# Side-chain replacements in a minibinder against FliT

The target was FliT, a flagellar protein from Gammaproteobacteria. Its site was a largely helical surface, with hydrophobic patches bordered by charged side chains. The structures and binding effects described here were computed, not measured.

Target sequence: MLQLVSTGSLDNQDCEQMQVSRKRFRLAKLLRSTEEILNRAQQGDWETVEKLEHLRQMELAICFAETDHDDSPEIIEALAALVHMNKEITRLVEEARNRLVDQQQAKEVRQQAARSYEWED

Starting binder: MSRSDREFETERERFREAFRELRAEFYEYLDALDLPPEEIERGKARFDEAIEAAQNAPGQSPAAFLAFILQFVQDPLLRFALRDLRRYIALLA

The 93-residue binder lay mainly with its third helix along the site, running from target D71 and F64, past V83 and V93, to W46 and L100. Its first helix contributed Y29. Each variant was built on the best design so far and compared with it.

## Q to V at position 71, L to R at position 91

Binder Q71 only grazed target L60 and F64, and binder L91 grazed target Q104. With both replaced, predicted affinity rose, and this became the best design so far.

V71 rested against L60 and F64, while R91 made no lasting contact. Valine probably suited that hydrophobic patch better than a polar amide, though its effect was not isolated.

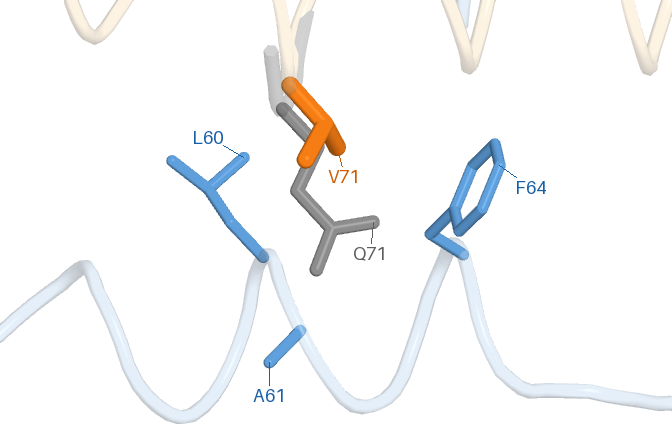
Q to V at binder position 71 near target L60 and F64, with the old side chain gray, the new one orange and target residues blue. Here and below, any dashes link polar atoms that lie close in one sampled model; some don't hold up in repeat predictions, and the text doesn't count them.

## A to R at position 67, Q to W at position 74

Binder A67 touched target F64, while binder Q74 lay against target V83 and N86 and hydrogen-bonded to the V83 backbone. The pair was predicted to reduce affinity.

R67 formed a salt bridge with target D68, and W74 met target N86 and K87. However, binder V71 and F72 lost hydrophobic contacts, suggesting that the added bulk disturbed nearby packing.

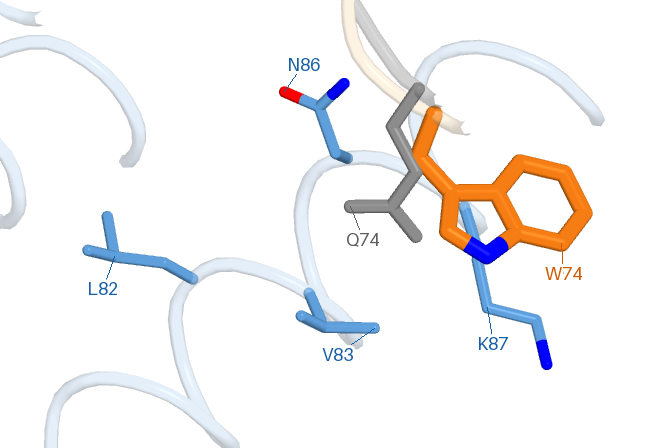
Q to W at binder position 74, with target V83, N86 and K87.

## L to A at position 70, Q to S at position 74

Binder L70 sat against target L60, L82 and N86, and Q74 against target V83 and N86. With both shortened, predicted binding fell sharply.

The binder shifted, leaving A70 on V83 and S74 hydrogen-bonded to N86. Losing the leucine's hydrophobic bulk was a plausible cause.

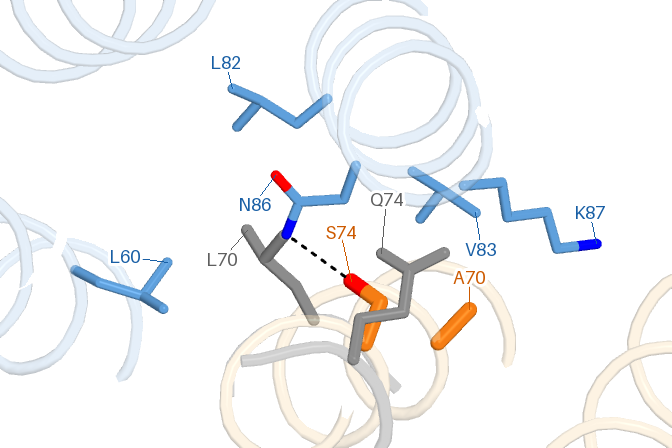
L to A at binder position 70 and Q to S at 74, with target L60, L82, V83 and N86.

## P to S at position 62, I to Y at position 69

Binder P62 brushed target D71 and I76, and binder I69 leaned on target V83. On this prediction, the replacements made binding weaker.

S62 remained peripheral and Y69 still met V83, but binder V71 lost target F64. The contacts did not clearly implicate either replacement.

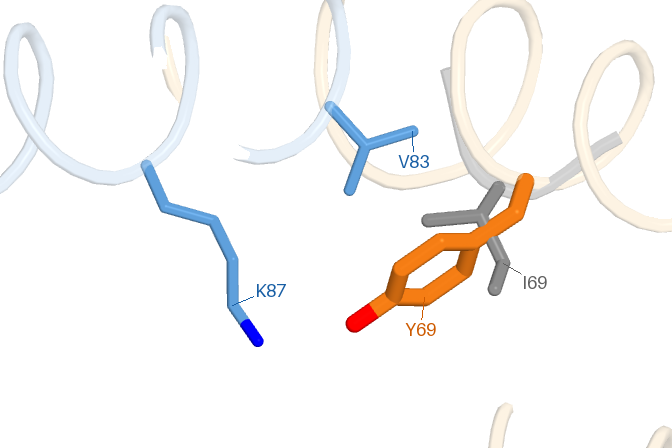
I to Y at binder position 69, with target V83 and K87.

## A to M at position 67, L to W at position 85

Binder A67 touched target F64, and binder L85 nestled among target W46, V93, A96 and R97. According to the prediction, this variant bound worse than the best design so far.

M67 additionally reached target L60 and C63, but W85 kept only W46 and R97. The rigid ring may have fitted this pocket less well than leucine.

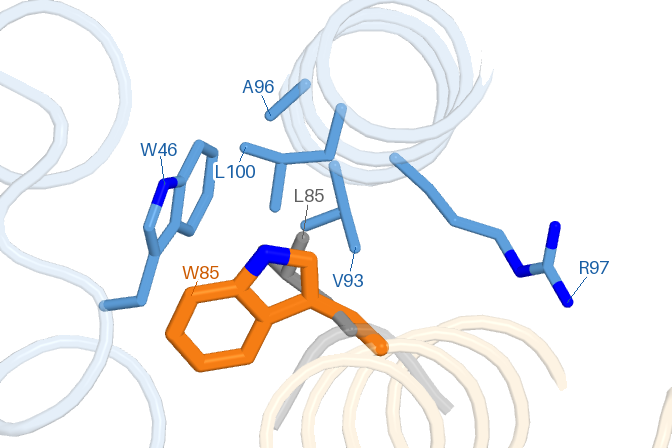
L to W at binder position 85, with target W46, V93, A96 and R97.

## A to G at position 32, D to G at position 84

Both binder residues held target R97, A32 through a backbone hydrogen bond and D84 through packing and a salt bridge. With the two glycines, modelled affinity was lowered.

Each only skimmed R97. The missing charge pair probably mattered, and glycine may also have loosened the helices.

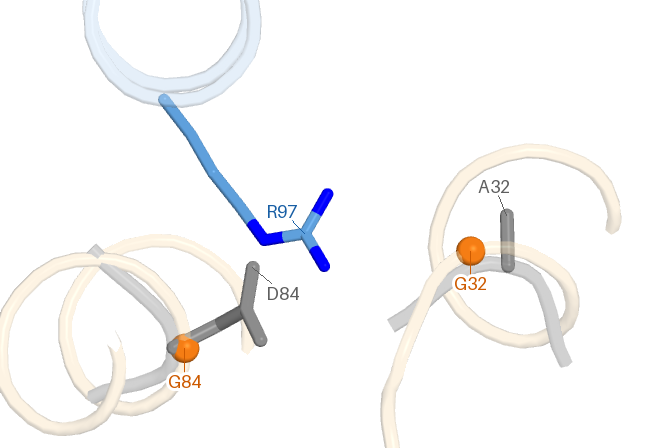
A to G at binder position 32 and D to G at 84, with target R97.

## Q to A at position 74, L to V at position 78

Binder Q74 met target V83 and N86, and binder L78 met target E53 and I89. The pair was predicted to enhance affinity and was carried forward in the new best design so far.

A74 touched N86, V78 touched N86 and I89, and binder D75 gained a hydrogen bond to target Q57. Although hydrogen bonds were lost elsewhere, the compact side chains may have let the helix seat better.

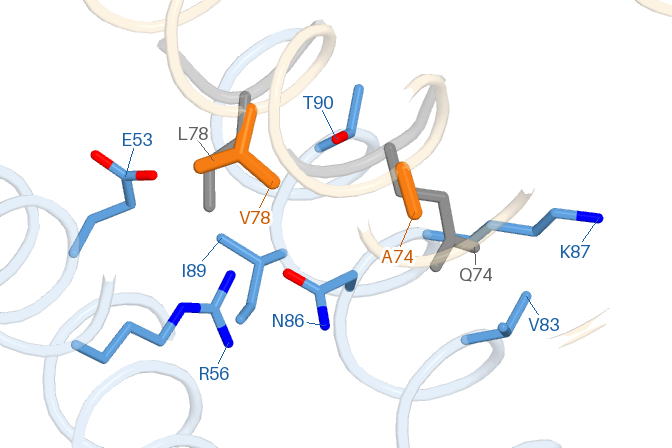
Q to A at binder position 74 and L to V at 78, with target E53, V83, N86 and I89.

## L to E at position 66, F to M at position 68

Binder L66 covered target L79 and A80, and binder F68 lay against target F64. With these replacements, computed binding dropped steeply.

The binder could not be placed reliably, so its new contacts were unknown. A charge on that hydrophobic patch was a likely problem, perhaps compounded by losing the aromatic ring.

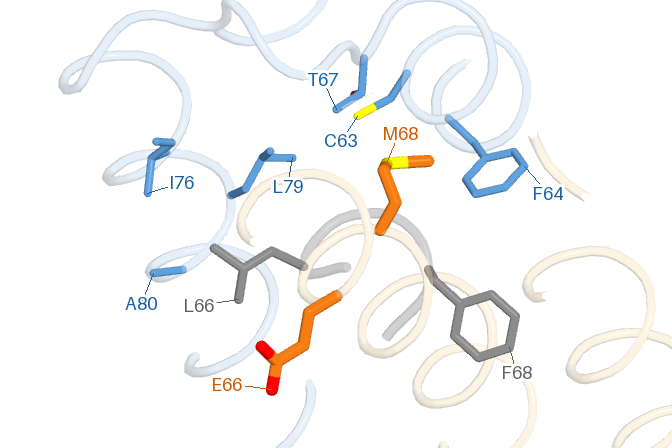
L to E at binder position 66 and F to M at 68, laid onto the earlier design's pose, with target F64, L79 and A80.

## D to E at position 75, A to L at position 81

Binder D75 formed a salt bridge with target R56, hydrogen-bonded to Q57 and touched L60, close to the like-charged E53. Binder A81 touched target V93. This variant was predicted to bind much more weakly.

L81 still met V93, but E75 lost both polar links and pressed against E53. The longer side chain seemed to trade attraction for repulsion.

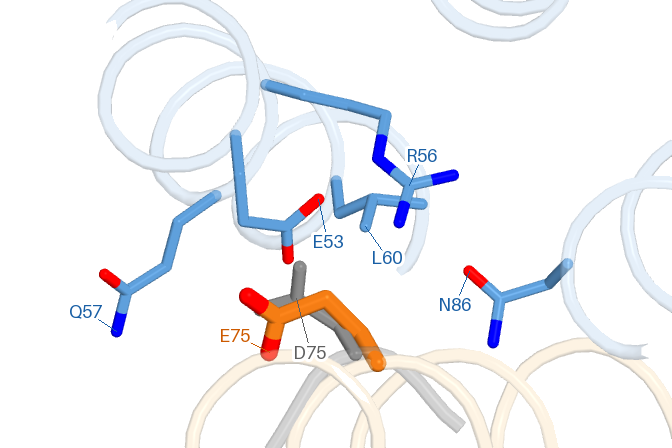
D to E at binder position 75, with target E53, R56 and Q57.

## A to V at position 67, I to A at position 89

Binder A67 touched target F64 and T67, and binder I89 touched target L100. According to the prediction, this variant bound about as well as the best design so far, which was retained.

V67 met target C63, F64 and L79, while A89 nearly let go of L100. Either both replacements mattered little or their effects offset.

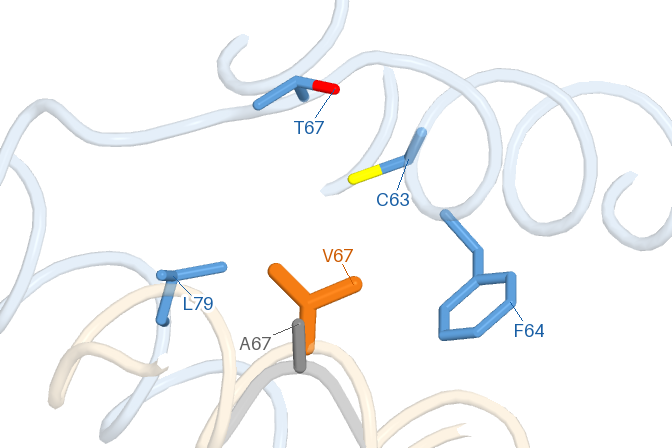
A to V at binder position 67, with target C63, F64, T67 and L79.

## Y to W at position 29, A to V at position 64

Binder Y29 lay against target T90 and E94, hydrogen-bonding to the latter, and binder A64 grazed target F64 and T67. With both enlarged, predicted affinity was greatly lowered.

W29 kept the same partners and V64 reached target D68, but binder A63 and A67 lost contacts. Crowding was possible, though the contacts did not explain so large a drop.

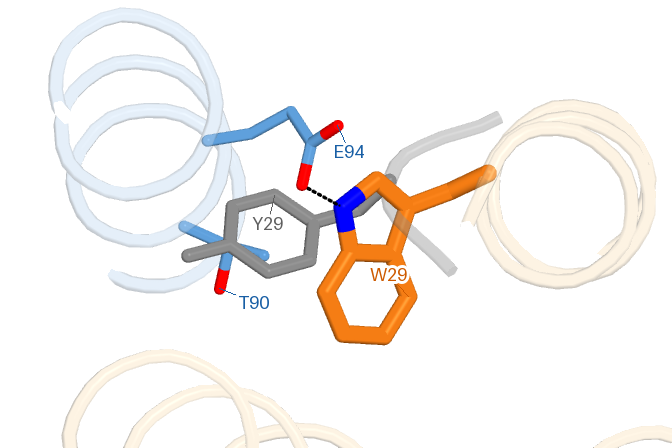
Y to W at binder position 29, with the old binder laid onto the new pose, beside target T90 and E94.

## A to V at position 67, L to M at position 92

Binder A67 touched target F64 and T67, and binder L92 touched target Q104. This pair was predicted to reduce affinity strongly.

V67 made the same contacts as before and M92 stayed on Q104, but binder I89 lost target L100. Since V67 had been tolerated alongside A89, suspicion fell on the methionine, without a clear structural explanation.

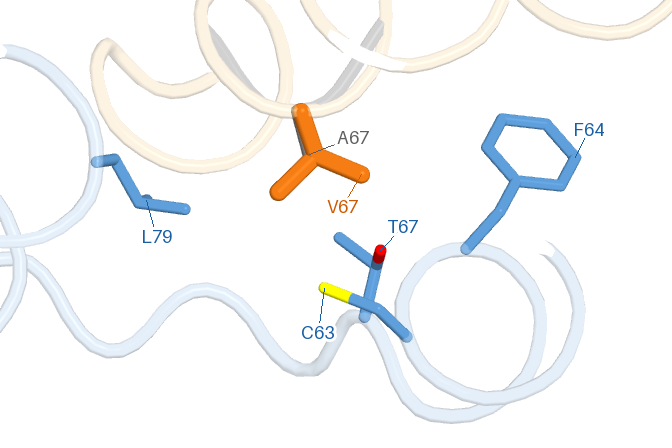
A to V at binder position 67, with target C63, F64 and L79.

## Y to Q at position 29, L to Q at position 66

Binder Y29 engaged target T90 and E94, and binder L66 covered target L79 and A80. With glutamine at both positions, predicted binding fell a long way.

No dependable pose emerged. As with the earlier glutamate, this suggested that position 66 needed a hydrophobic side chain, although losing the tyrosine could also have contributed.

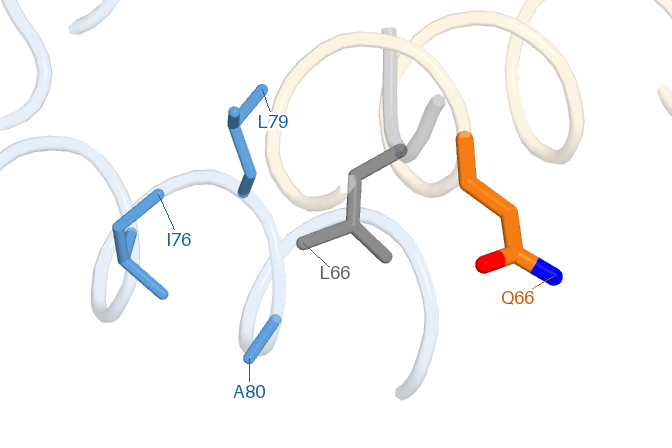
L to Q at binder position 66, with target I76, L79 and A80.

## A to V at position 63, Y to A at position 88

Binder A63 touched target D71, and binder Y88 spanned target R97, L100 and V101. On this prediction, the replacements weakened binding.

V63 added target I76, but A88 kept only L100. Removing the ring's broad cover probably cost more than the valine offered.

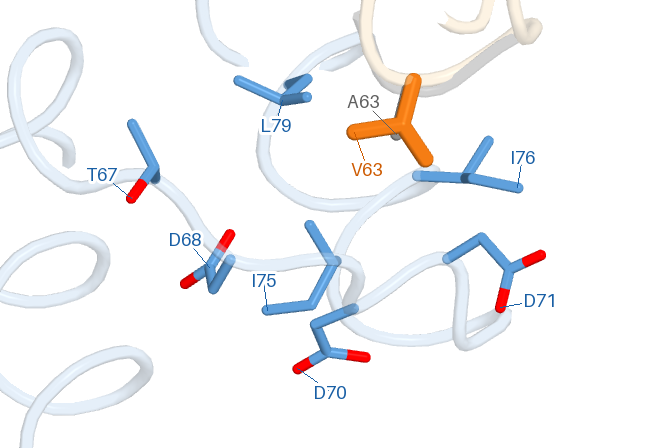
A to V at binder position 63, with target D71 and I76.

## A to W at position 81, L to H at position 92

Binder A81 touched target V93, and binder L92 touched target Q104. According to the prediction, this variant bound less well.

W81 spread across target T90, V93, E94 and R97, while H92 stayed on Q104. The contacts gave no clear reason, but the wider footprint had not produced a better design.

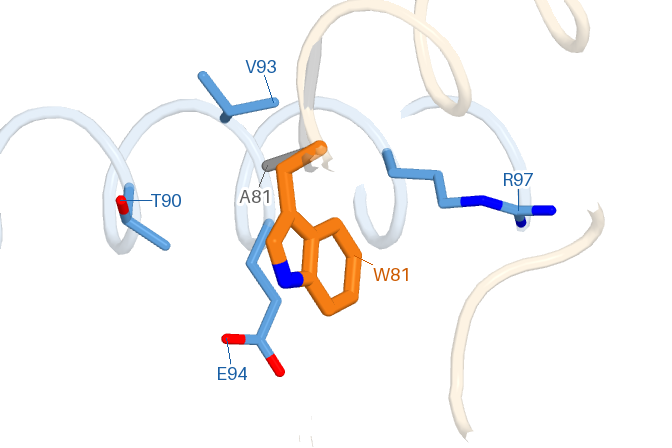
A to W at binder position 81, with target T90, V93, E94 and R97.

## A to L at position 74, L to Q at position 85

Binder A74 touched target N86, and binder L85 sat among target W46, V93, A96 and R97. With both replaced, computed affinity was lowered substantially.

L74 added target V83 and K87, while Q85 kept only W46 and V93. A polar amide probably suited this mostly hydrophobic pocket poorly, and bulk at 74 may have added strain.

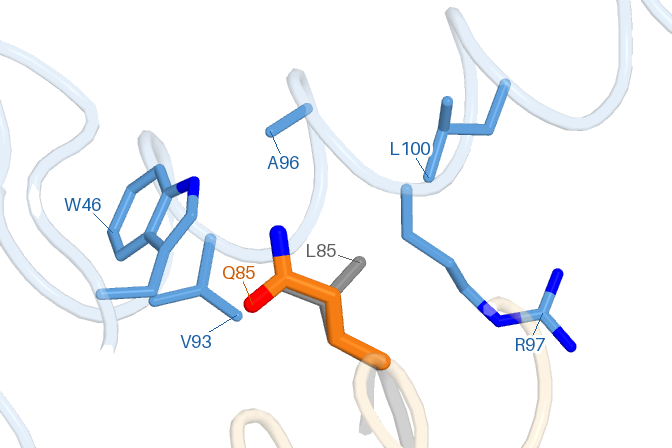
L to Q at binder position 85, with target W46, V93, A96 and R97.

## The overall best design

The best design carried Q to V at position 71, Q to A at 74, L to V at 78 and L to R at 91. It was predicted to bind far better than the start, with a confidently modelled interface.

Final binder: MSRSDREFETERERFREAFRELRAEFYEYLDALDLPPEEIERGKARFDEAIEAAQNAPGQSPAAFLAFILVFVADPLVRFALRDLRRYIARLA

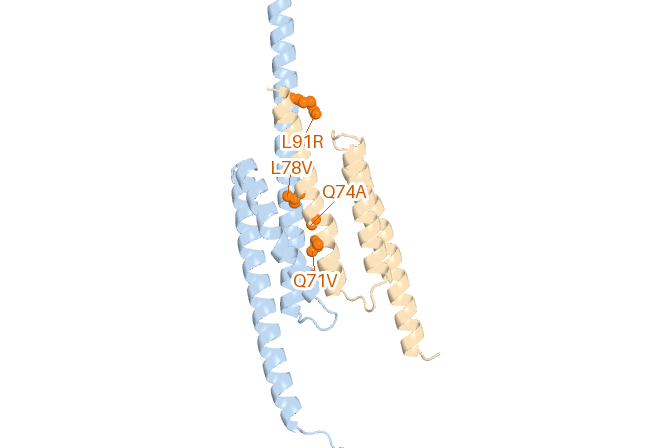
The final complex, with the target pale blue, the binder pale orange and side chains that differ from the start as orange spheres.

## What FliT wants from a binder

Because replacements came in pairs, single-position preferences remained inferences. The predictions favored a helix with well-fitted hydrophobic side chains: binder L66 on target L79 and A80, L70 and V71 around target L60, and L85 beside target W46 and V93. Binder F68 on target F64 and Y88 over target R97, L100 and V101 supplied aromatic cover, and Y29 and L92 appeared worth keeping. Compact A74 and V78 were favored together opposite target N86.

At the charged borders, the predictions favored short acidic side chains, binder D75 for target R56 and D84 for target R97. Binder R79 and R86, never varied, paired with target E53 and E50.

The predictions argued against polar side chains at binder positions 66 and 85, glutamate at 75, truncation at 70, 84 or 88, and large side chains at 67, 74 or 81. Fit appeared to matter more than reaching additional target residues.